The chemical problem at this site on 3-methylmercaptopropionyl-CoA ligase is that greasy and polar groups share one surface. Its helices, strands and loops present isoleucines next to glutamines and glutamates, so a binder has to cover hydrocarbon without stranding groups that would otherwise hydrogen-bond to water. The binder here is a 113-residue nanobody. All structures are computed, and each edit's effect is inferred from the predicted interface rather than measured.

Target sequence: MSSIEIEETLYKNTKVLIAAVVARPDDKWGETPCAFIELKKDCKATEKEIIDFCKSHMANFKCPKKIIFQIIPKTSTGKIQKFQLREIVKEL

Starting nanobody: QVQLVESGGGLVQPGRSLRLSCAASGYSSKGRSMAWYRQAPGKQRELVASILSKGGTNYADSVKGRFTISRDNGKNTVYLQMNSLKPEDTAVYYCNVIAHDYWGQGTQVTVSS

Predicted complex (target, then binder):
Amino acid sequence: MSSIEIEETLYKNTKVLIAAVVARPDDKWGETPCAFIELKKDCKATEKEIIDFCKSHMANFKCPKKIIFQIIPKTSTGKIQKFQLREIVKEL
Amino acid sequence: QVQLVESGGGLVQPGRSLRLSCAASGYSSKGRSMAWYRQAPGKQRELVASILSKGGTNYADSVKGRFTISRDNGKNTVYLQMNSLKPEDTAVYYCNVIAHDYWGQGTQVTVSS
Repeated sequence: MSSIEIEETLYKNTKVLIAAVVARPDDKWGETPCAFIELKKDCKATEKEIIDFCKSHMANFKCPKKIIFQIIPKTSTGKIQKFQLREIVKEL
Repeated sequence: QVQLVESGGGLVQPGRSLRLSCAASGYSSKGRSMAWYRQAPGKQRELVASILSKGGTNYADSVKGRFTISRDNGKNTVYLQMNSLKPEDTAVYYCNVIAHDYWGQGTQVTVSS
């Protein structure tokens, strides 16, 4: 799974303010991509819309299987804290 | 059956405070990542604050320093303390279970002179 490739694709979408992709454990495939997205102010998007956007820009098997719209946790210096996102994924 | 019930909203003057409560039933919010959202008339719903399973908190820039999210696991309740309220904070406030997309029906907060 290439989280960087998915993130780069998501940033092509003008509604996306911040994107972060983490692995979701999956009994069938071992891991699948789960994308967390913070939308720009006053923007609206659905999970289907974001997944379809990814499918139009990359091979289907690379696309995230789950989208969660949320504030992306950051350090005081602005670095994305993916470990917090992985904790949310474990709640799925 | 899972229910999230928000309370504590009301009409207040600018500069005042409110504390919102989100009581969960049929679902333990202990150790779960929870969020507060708000939706003003004519606007999309926006994320206000989150409290993660291990206790980390995150805030929208517009509320940092004024709002505090917390929880009381003994009461199965999540709180949003809202200080220094502004007219821009006027909205319906919703409680949410992040991972499972459970939502309450909301509580109205109106900040107006």

Numbering runs sequentially along each chain and follows no antibody scheme. In the starting model, the nanobody's Ser33 in CDR1 hydrogen-bonds to target Glu91 through both side chain and backbone. In CDR2, Leu52 rests against target Gln84 and Ile88, Lys54 forms a salt bridge with target Glu87, and Asn58 hydrogen-bonds to target Gln84. Ala99 and His100 in CDR3 meet target Glu91 and Leu92, and the framework contributes Tyr37, Gln44 and Leu47. Each mutant is made from the running best, initially this design, and every edit is on the nanobody.

Against the running best, Leu52 to Ile, Asn58 to Leu and Ala99 to Val are together predicted to leave binding about unchanged. Ile52 keeps target Ile88 but loses Gln84. Leu58 stays against target Pro73 and trades the Gln84 hydrogen bond for contact with Ile71. Val99 adds target Ile88, while neighbouring His100 loses its hold on target Glu91 and Leu92. The new nonpolar contacts may simply offset the lost ones, and the edits are not kept.

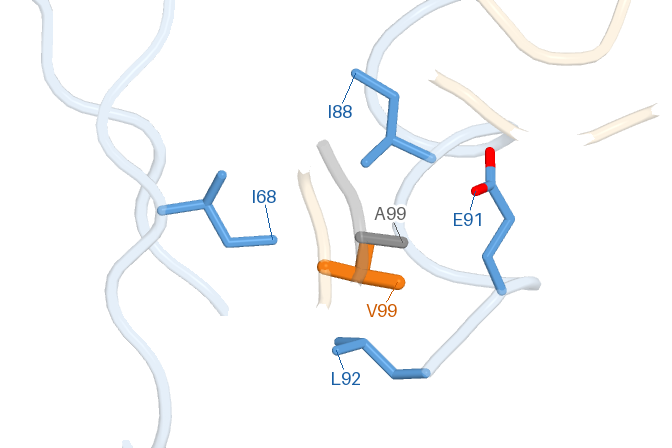
Ala99 to Val, with the old side chain gray, the new one orange, and target Ile68, Ile88, Glu91 and Leu92 blue. Each close-up shows one of several predicted models, with close polar atoms joined by dashes; some don't hold up in repeat predictions, and the text doesn't count them.

When introduced into this binder, Ser53 to Pro, Asn58 to Phe and Ile98 to Val severely impair predicted binding. Originally, Ser53 only grazes target Glu87 and Glu91, and Ile98 in CDR3 lightly touches target Ile68, Gln70 and Ile88. The mutant has no reliable placement, so its contacts cannot be read. Proline could strain CDR2, and phenylalanine cannot make asparagine's hydrogen bond, but neither effect is isolated.

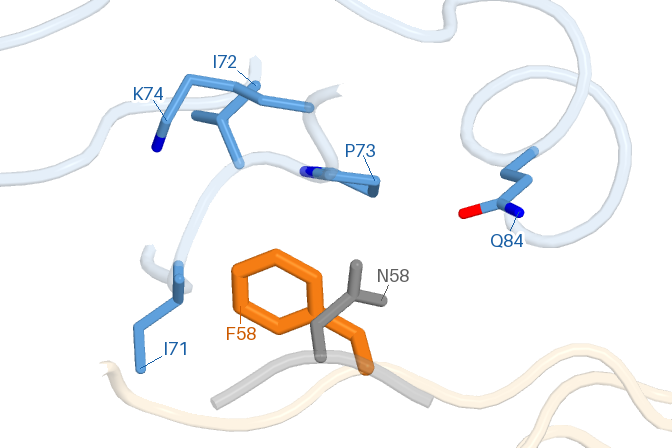
Asn58 to Phe, shown with target Ile71, Pro73 and Gln84.

Put simply, Arg32 to Ile is expected to make this binder stick about as before. Either side chain at this CDR1 position only brushes target Glu91. Elsewhere, the nanobody's Ser53 gains a hydrogen bond to that glutamate, and its Lys54 loses the salt bridge to target Glu87. The arginine's charge appears dispensable despite the nearby acid, but the edit is not adopted.

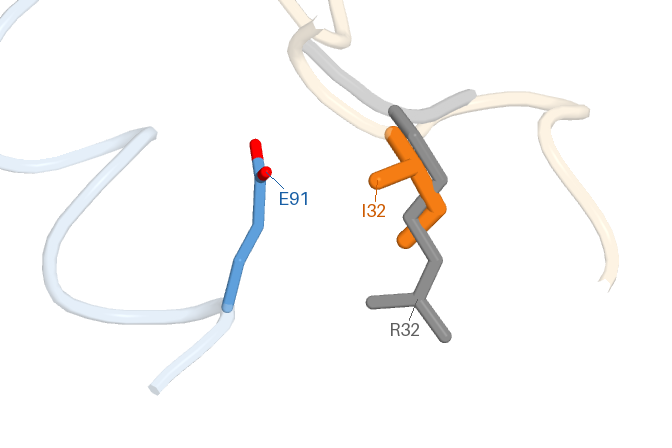
Arg32 to Ile beside target Glu91.

Arg32 to Tyr, Ser33 to His and Asn58 to Leu are predicted to leave a far poorer binder than the running best. No dependable complex emerges. Leu58 has already appeared in a neutral mutant, which directs some suspicion toward CDR1, where a histidine ring may not fit the space from which serine bonds to target Glu91.

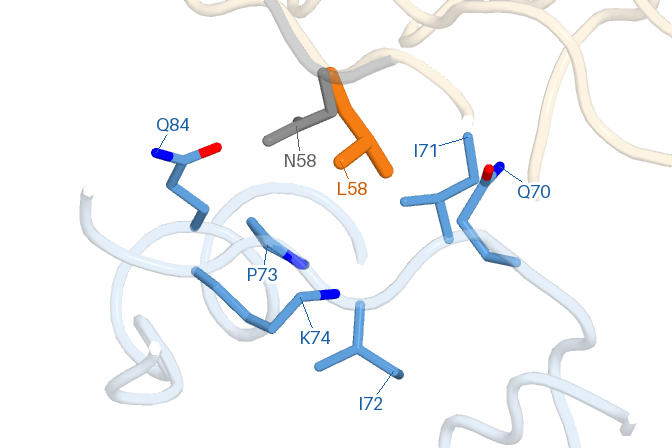
Asn58 to Leu, with the mutant laid onto the earlier pose near target Ile71, Pro73 and Gln84.

Introducing Ser33 to Ala, Leu52 to Asp and Ile98 to Phe greatly weakens modelled binding. The pose is uncertain, but each edit has a plausible cost. Alanine lacks the hydroxyl that bonds to target Glu91, aspartate puts a charge where leucine covered target Ile88, and phenylalanine needs more room than isoleucine.

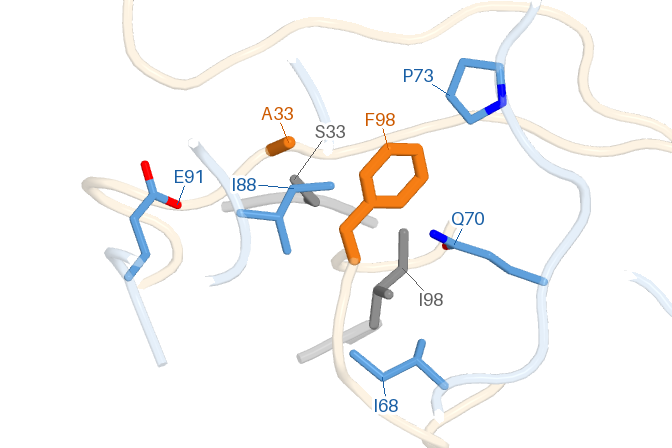
Ile98 to Phe and Ser33 to Ala, with target Ile68, Gln70, Ile88 and Glu91.

Ser50 to Thr, Ser53 to Tyr and Tyr59 to Trp are predicted to make the binder stick much less tightly. The original CDR2 residues make only glancing contact: Ser50 with target Gln70, Ser53 with the target's glutamates, and Tyr59 with target Ile71. All the replacements are larger, so crowding is possible, though there is no trustworthy pose to confirm it.

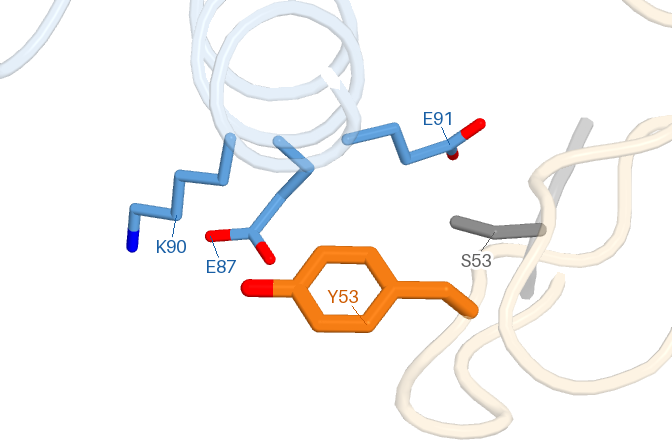
Ser53 to Tyr, with target Glu87, Lys90 and Glu91.

Compared with the running best, Arg32 to Ser, Ser50 to Tyr and Ile98 to Phe give a far poorer predicted binder. Ser50 and Ile98 both lie near target Gln70, so aromatic rings at both positions might compete for space. That remains a guess, because the mutant does not settle convincingly on the target.

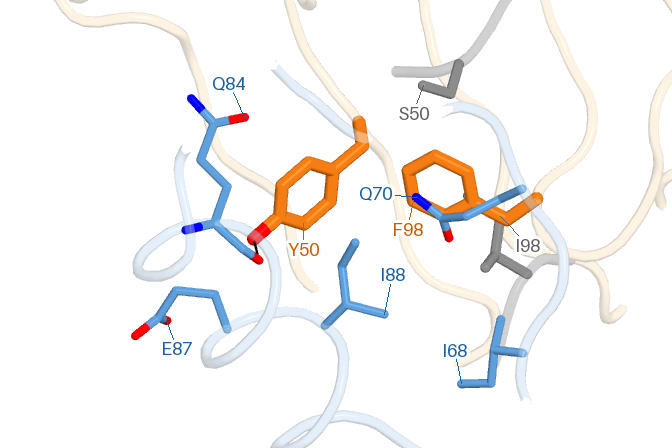
Ile98 to Phe and Ser50 to Tyr, with target Ile68, Gln70, Gln84 and Ile88.

Introduced alone, Ser53 to Asp has essentially no effect on predicted binding. A serine that skimmed the target's glutamates becomes a carboxylate close to target Glu91. Like charges should repel, so the contacts do not explain the tolerance, although water may screen the pair. The edit is not kept.

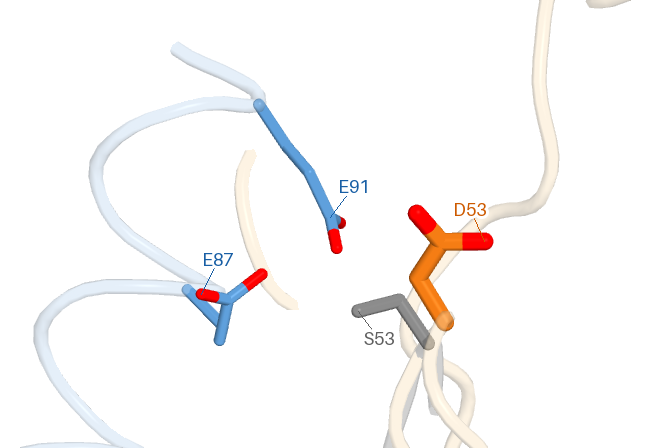
Ser53 to Asp, with target Glu87 and Glu91.

With Leu52 to Glu, Tyr59 to Phe and Ile98 to Ala, the binder is expected to stick far less tightly. Its position on the target is unresolved. Once again an acid replaces the leucine that lay against target Gln84 and Ile88, while alanine removes further hydrocarbon near Ile88. Poor coverage of that isoleucine is a reasonable suspect.

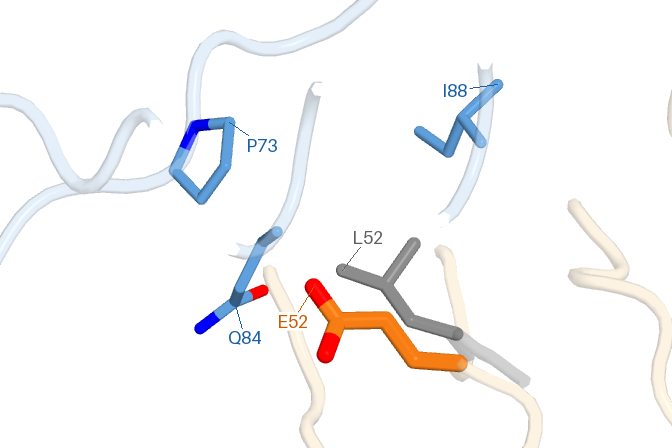
Leu52 to Glu, with the mutant superimposed on the earlier pose beside target Pro73, Gln84 and Ile88.

Against the running best, Arg32 to Phe, Ser33 to Asp and Tyr59 to Phe are computed to leave a much poorer binder. There are no credible new contacts to inspect. Serine can donate a hydrogen bond to target Glu91, whereas an aspartate side chain normally cannot and would repel it, which may account for the loss.

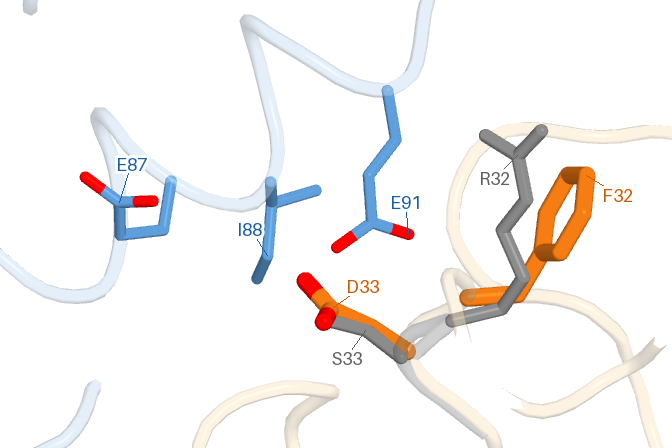
Ser33 to Asp and Arg32 to Phe, laid onto the earlier pose with target Glu87, Ile88 and Glu91.

When introduced together, Ser33 to Gly, Asn58 to Trp and Tyr59 to Asn impair predicted binding. They remove the side chains that hydrogen-bond to target Glu91 and Gln84, along with the ring near target Ile71. With the resulting pose in doubt, the blame cannot be divided among them.

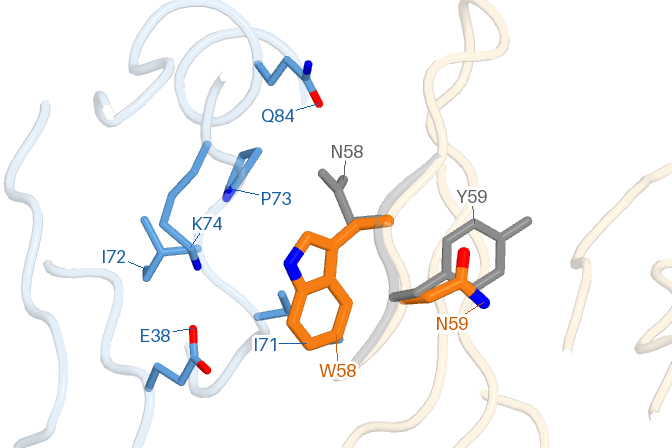
Asn58 to Trp and Tyr59 to Asn, overlaid on the earlier pose with target Ile71, Pro73 and Gln84.

Ser53 to Asn, Asn58 to Leu and Ile98 to Trp are predicted to make this binder stick less tightly. The model again offers no firm placement. Position 53 has tolerated the similarly sized aspartate, and position 58 has tolerated leucine in another combination. That makes tryptophan's bulk near target Ile68, Gln70 and Ile88 the likelier culprit, though an unproven one.

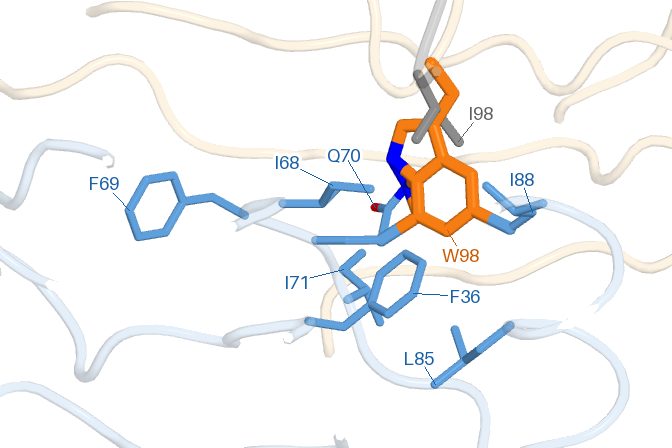
Ile98 to Trp among target Phe36, Ile68, Gln70, Leu85 and Ile88.

Ser33 to Lys alone is predicted to leave a far poorer binder than the running best. Here a single edit is enough to lose a well-defined complex. Lysine might look like a natural partner for target Glu91, but serine holds that residue at short range, through its backbone as well as its hydroxyl. A long side chain probably cannot preserve that geometry, whatever its charge.

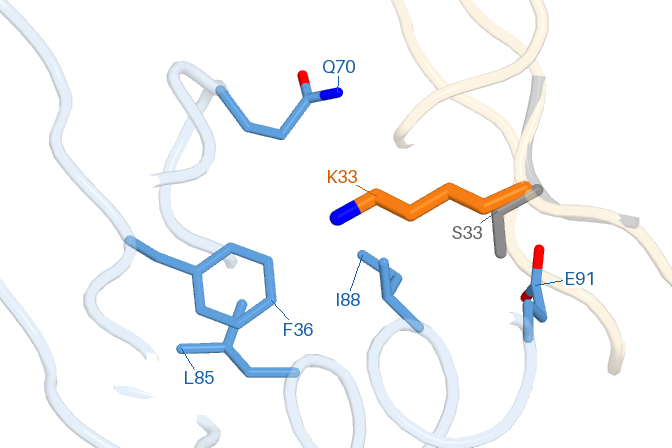
Ser33 to Lys, placed on the earlier pose with target Gln70, Leu85, Ile88 and Glu91.

When introduced into this binder, Gly31 to Thr, Arg32 to Ile and Ser50 to Asn improve predicted binding. Where Ser50 hardly reached target Gln70, Asn50 lies against it and hydrogen-bonds both to it and to the backbone of target Ile71. Thr31, like the glycine, has no persistent target contact, and Ile32 just grazes target Glu91. The nanobody's Ser53 gains a hydrogen bond to that glutamate, while Asn58 loses its bond to target Gln84 and His100 slips off target Leu92.

Since Ile32 alone was neutral, the likeliest contributor is Asn50, whose amide reaches farther than a hydroxyl and can both donate and accept hydrogen bonds. No mutant isolates it, however. All three edits carry forward into the new running best.

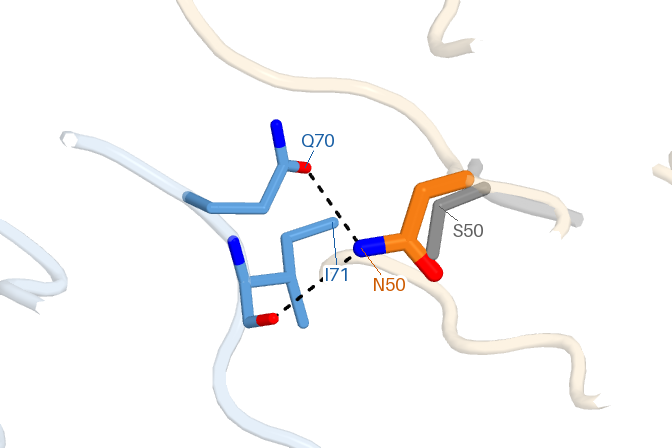
Ser50 to Asn, with target Gln70 and Ile71.

Put simply, Lys54 to Ser, Gly56 to Ile and Ala99 to Gly are expected to make this binder stick more tightly. Lys54 was only leaning on target Glu87, whereas Ser54 hydrogen-bonds to it through side chain and backbone. Ile56 extends CDR2 onto target Phe83 and Gln84, where glycine scarcely touched the glutamine. Gly99 gives up alanine's contacts with target Glu91 and Leu92 for a backbone hydrogen bond to target Lys66. The nanobody's Asn58 also regains its bond to target Gln84, while His100 loses its bond to the target's Glu91 backbone.

Close polar pairing, added nonpolar coverage and a more flexible CDR3 could each help. The three edits are kept together.

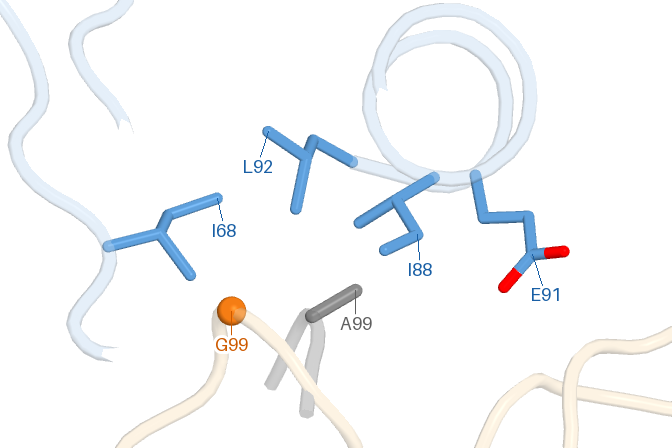
Ala99 to Gly, with target Ile68, Ile88, Glu91 and Leu92.

Against this running best, Ser29 to Ile is predicted to yield a better binder. Neither residue makes lasting contact with the target, so the contacts do not explain the gain. An indirect effect on the shape of CDR1 is possible. The edit carries forward.

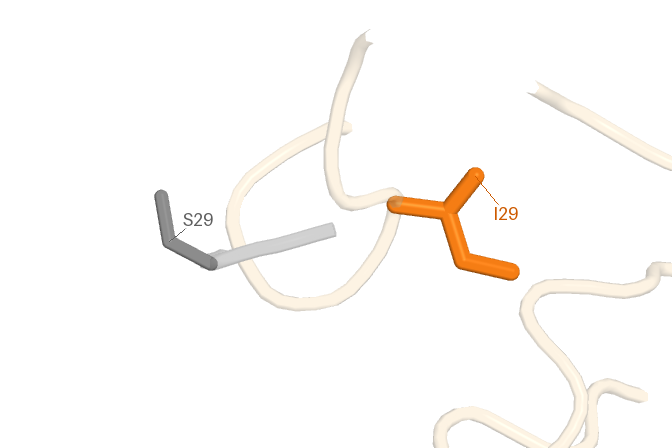
Ser29 to Ile, with the old binder laid onto the new pose and no target residue close enough to draw.

Introducing Ile32 to Met, Ser33 to Gly and Leu52 to Pro sharply impairs predicted binding. The mutant cannot be placed with confidence. Glycine removes the hydroxyl serving target Glu91, and proline constrains the backbone while replacing a leucine that now touches target Gln84, Glu87 and Ile88. Either could be damaging, and the edits are discarded.

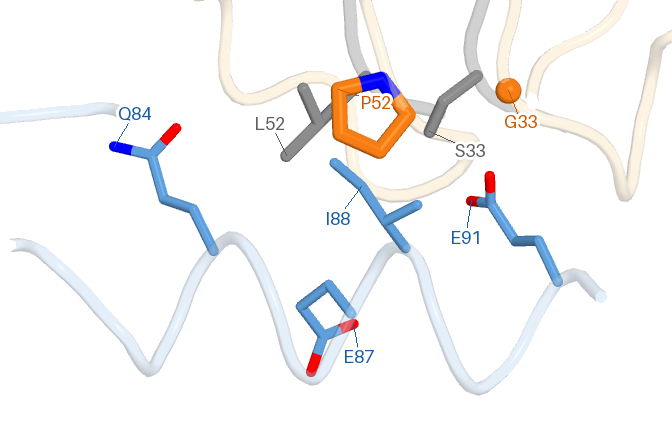
Leu52 to Pro and Ser33 to Gly, with target Gln84, Glu87, Ile88 and Glu91.

The best design overall therefore carries Ser29 to Ile, Gly31 to Thr, Arg32 to Ile, Ser50 to Asn, Lys54 to Ser, Gly56 to Ile and Ala99 to Gly. It is predicted to bind far better than the start, although its modelled interface is only moderately confident.

Final nanobody: QVQLVESGGGLVQPGRSLRLSCAASGYSIKTISMAWYRQAPGKQRELVANILSSGITNYADSVKGRFTISRDNGKNTVYLQMNSLKPEDTAVYYCNVIGHDYWGQGTQVTVSS

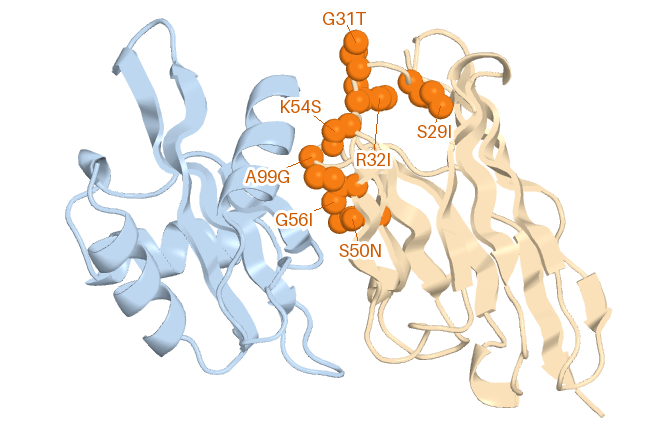
The whole final complex, with the target pale blue, the binder pale orange and the side chains that differ from the start as orange spheres.

For this target, the predictions favor small, neutral hydrogen-bonding side chains opposite the polar groups. The nanobody's Ser33 and Ser53 serve target Glu91, Ser54 serves target Glu87, and the amides of Asn50 and Asn58 meet target Gln70 and Gln84 respectively. Aliphatic side chains supply the nonpolar coverage: Leu52 and Ile98 on target Ile88, Ile56 on target Phe83, and framework Leu47 on target Ile71. Gly99 offers its backbone to target Lys66, and Ile29 is favored without any steady contact.

The predictions argue most clearly against replacing Ser33, since every mutant that does so fares worse, including the one with lysine alone. They also disfavor acids or proline at 52, aromatic rings at 50 or 53, and replacement of Ile98 or Tyr59, though that evidence comes only from combined edits. Opposite this target's glutamates, a short, well-placed hydrogen-bond donor looks like a better choice than a positive charge.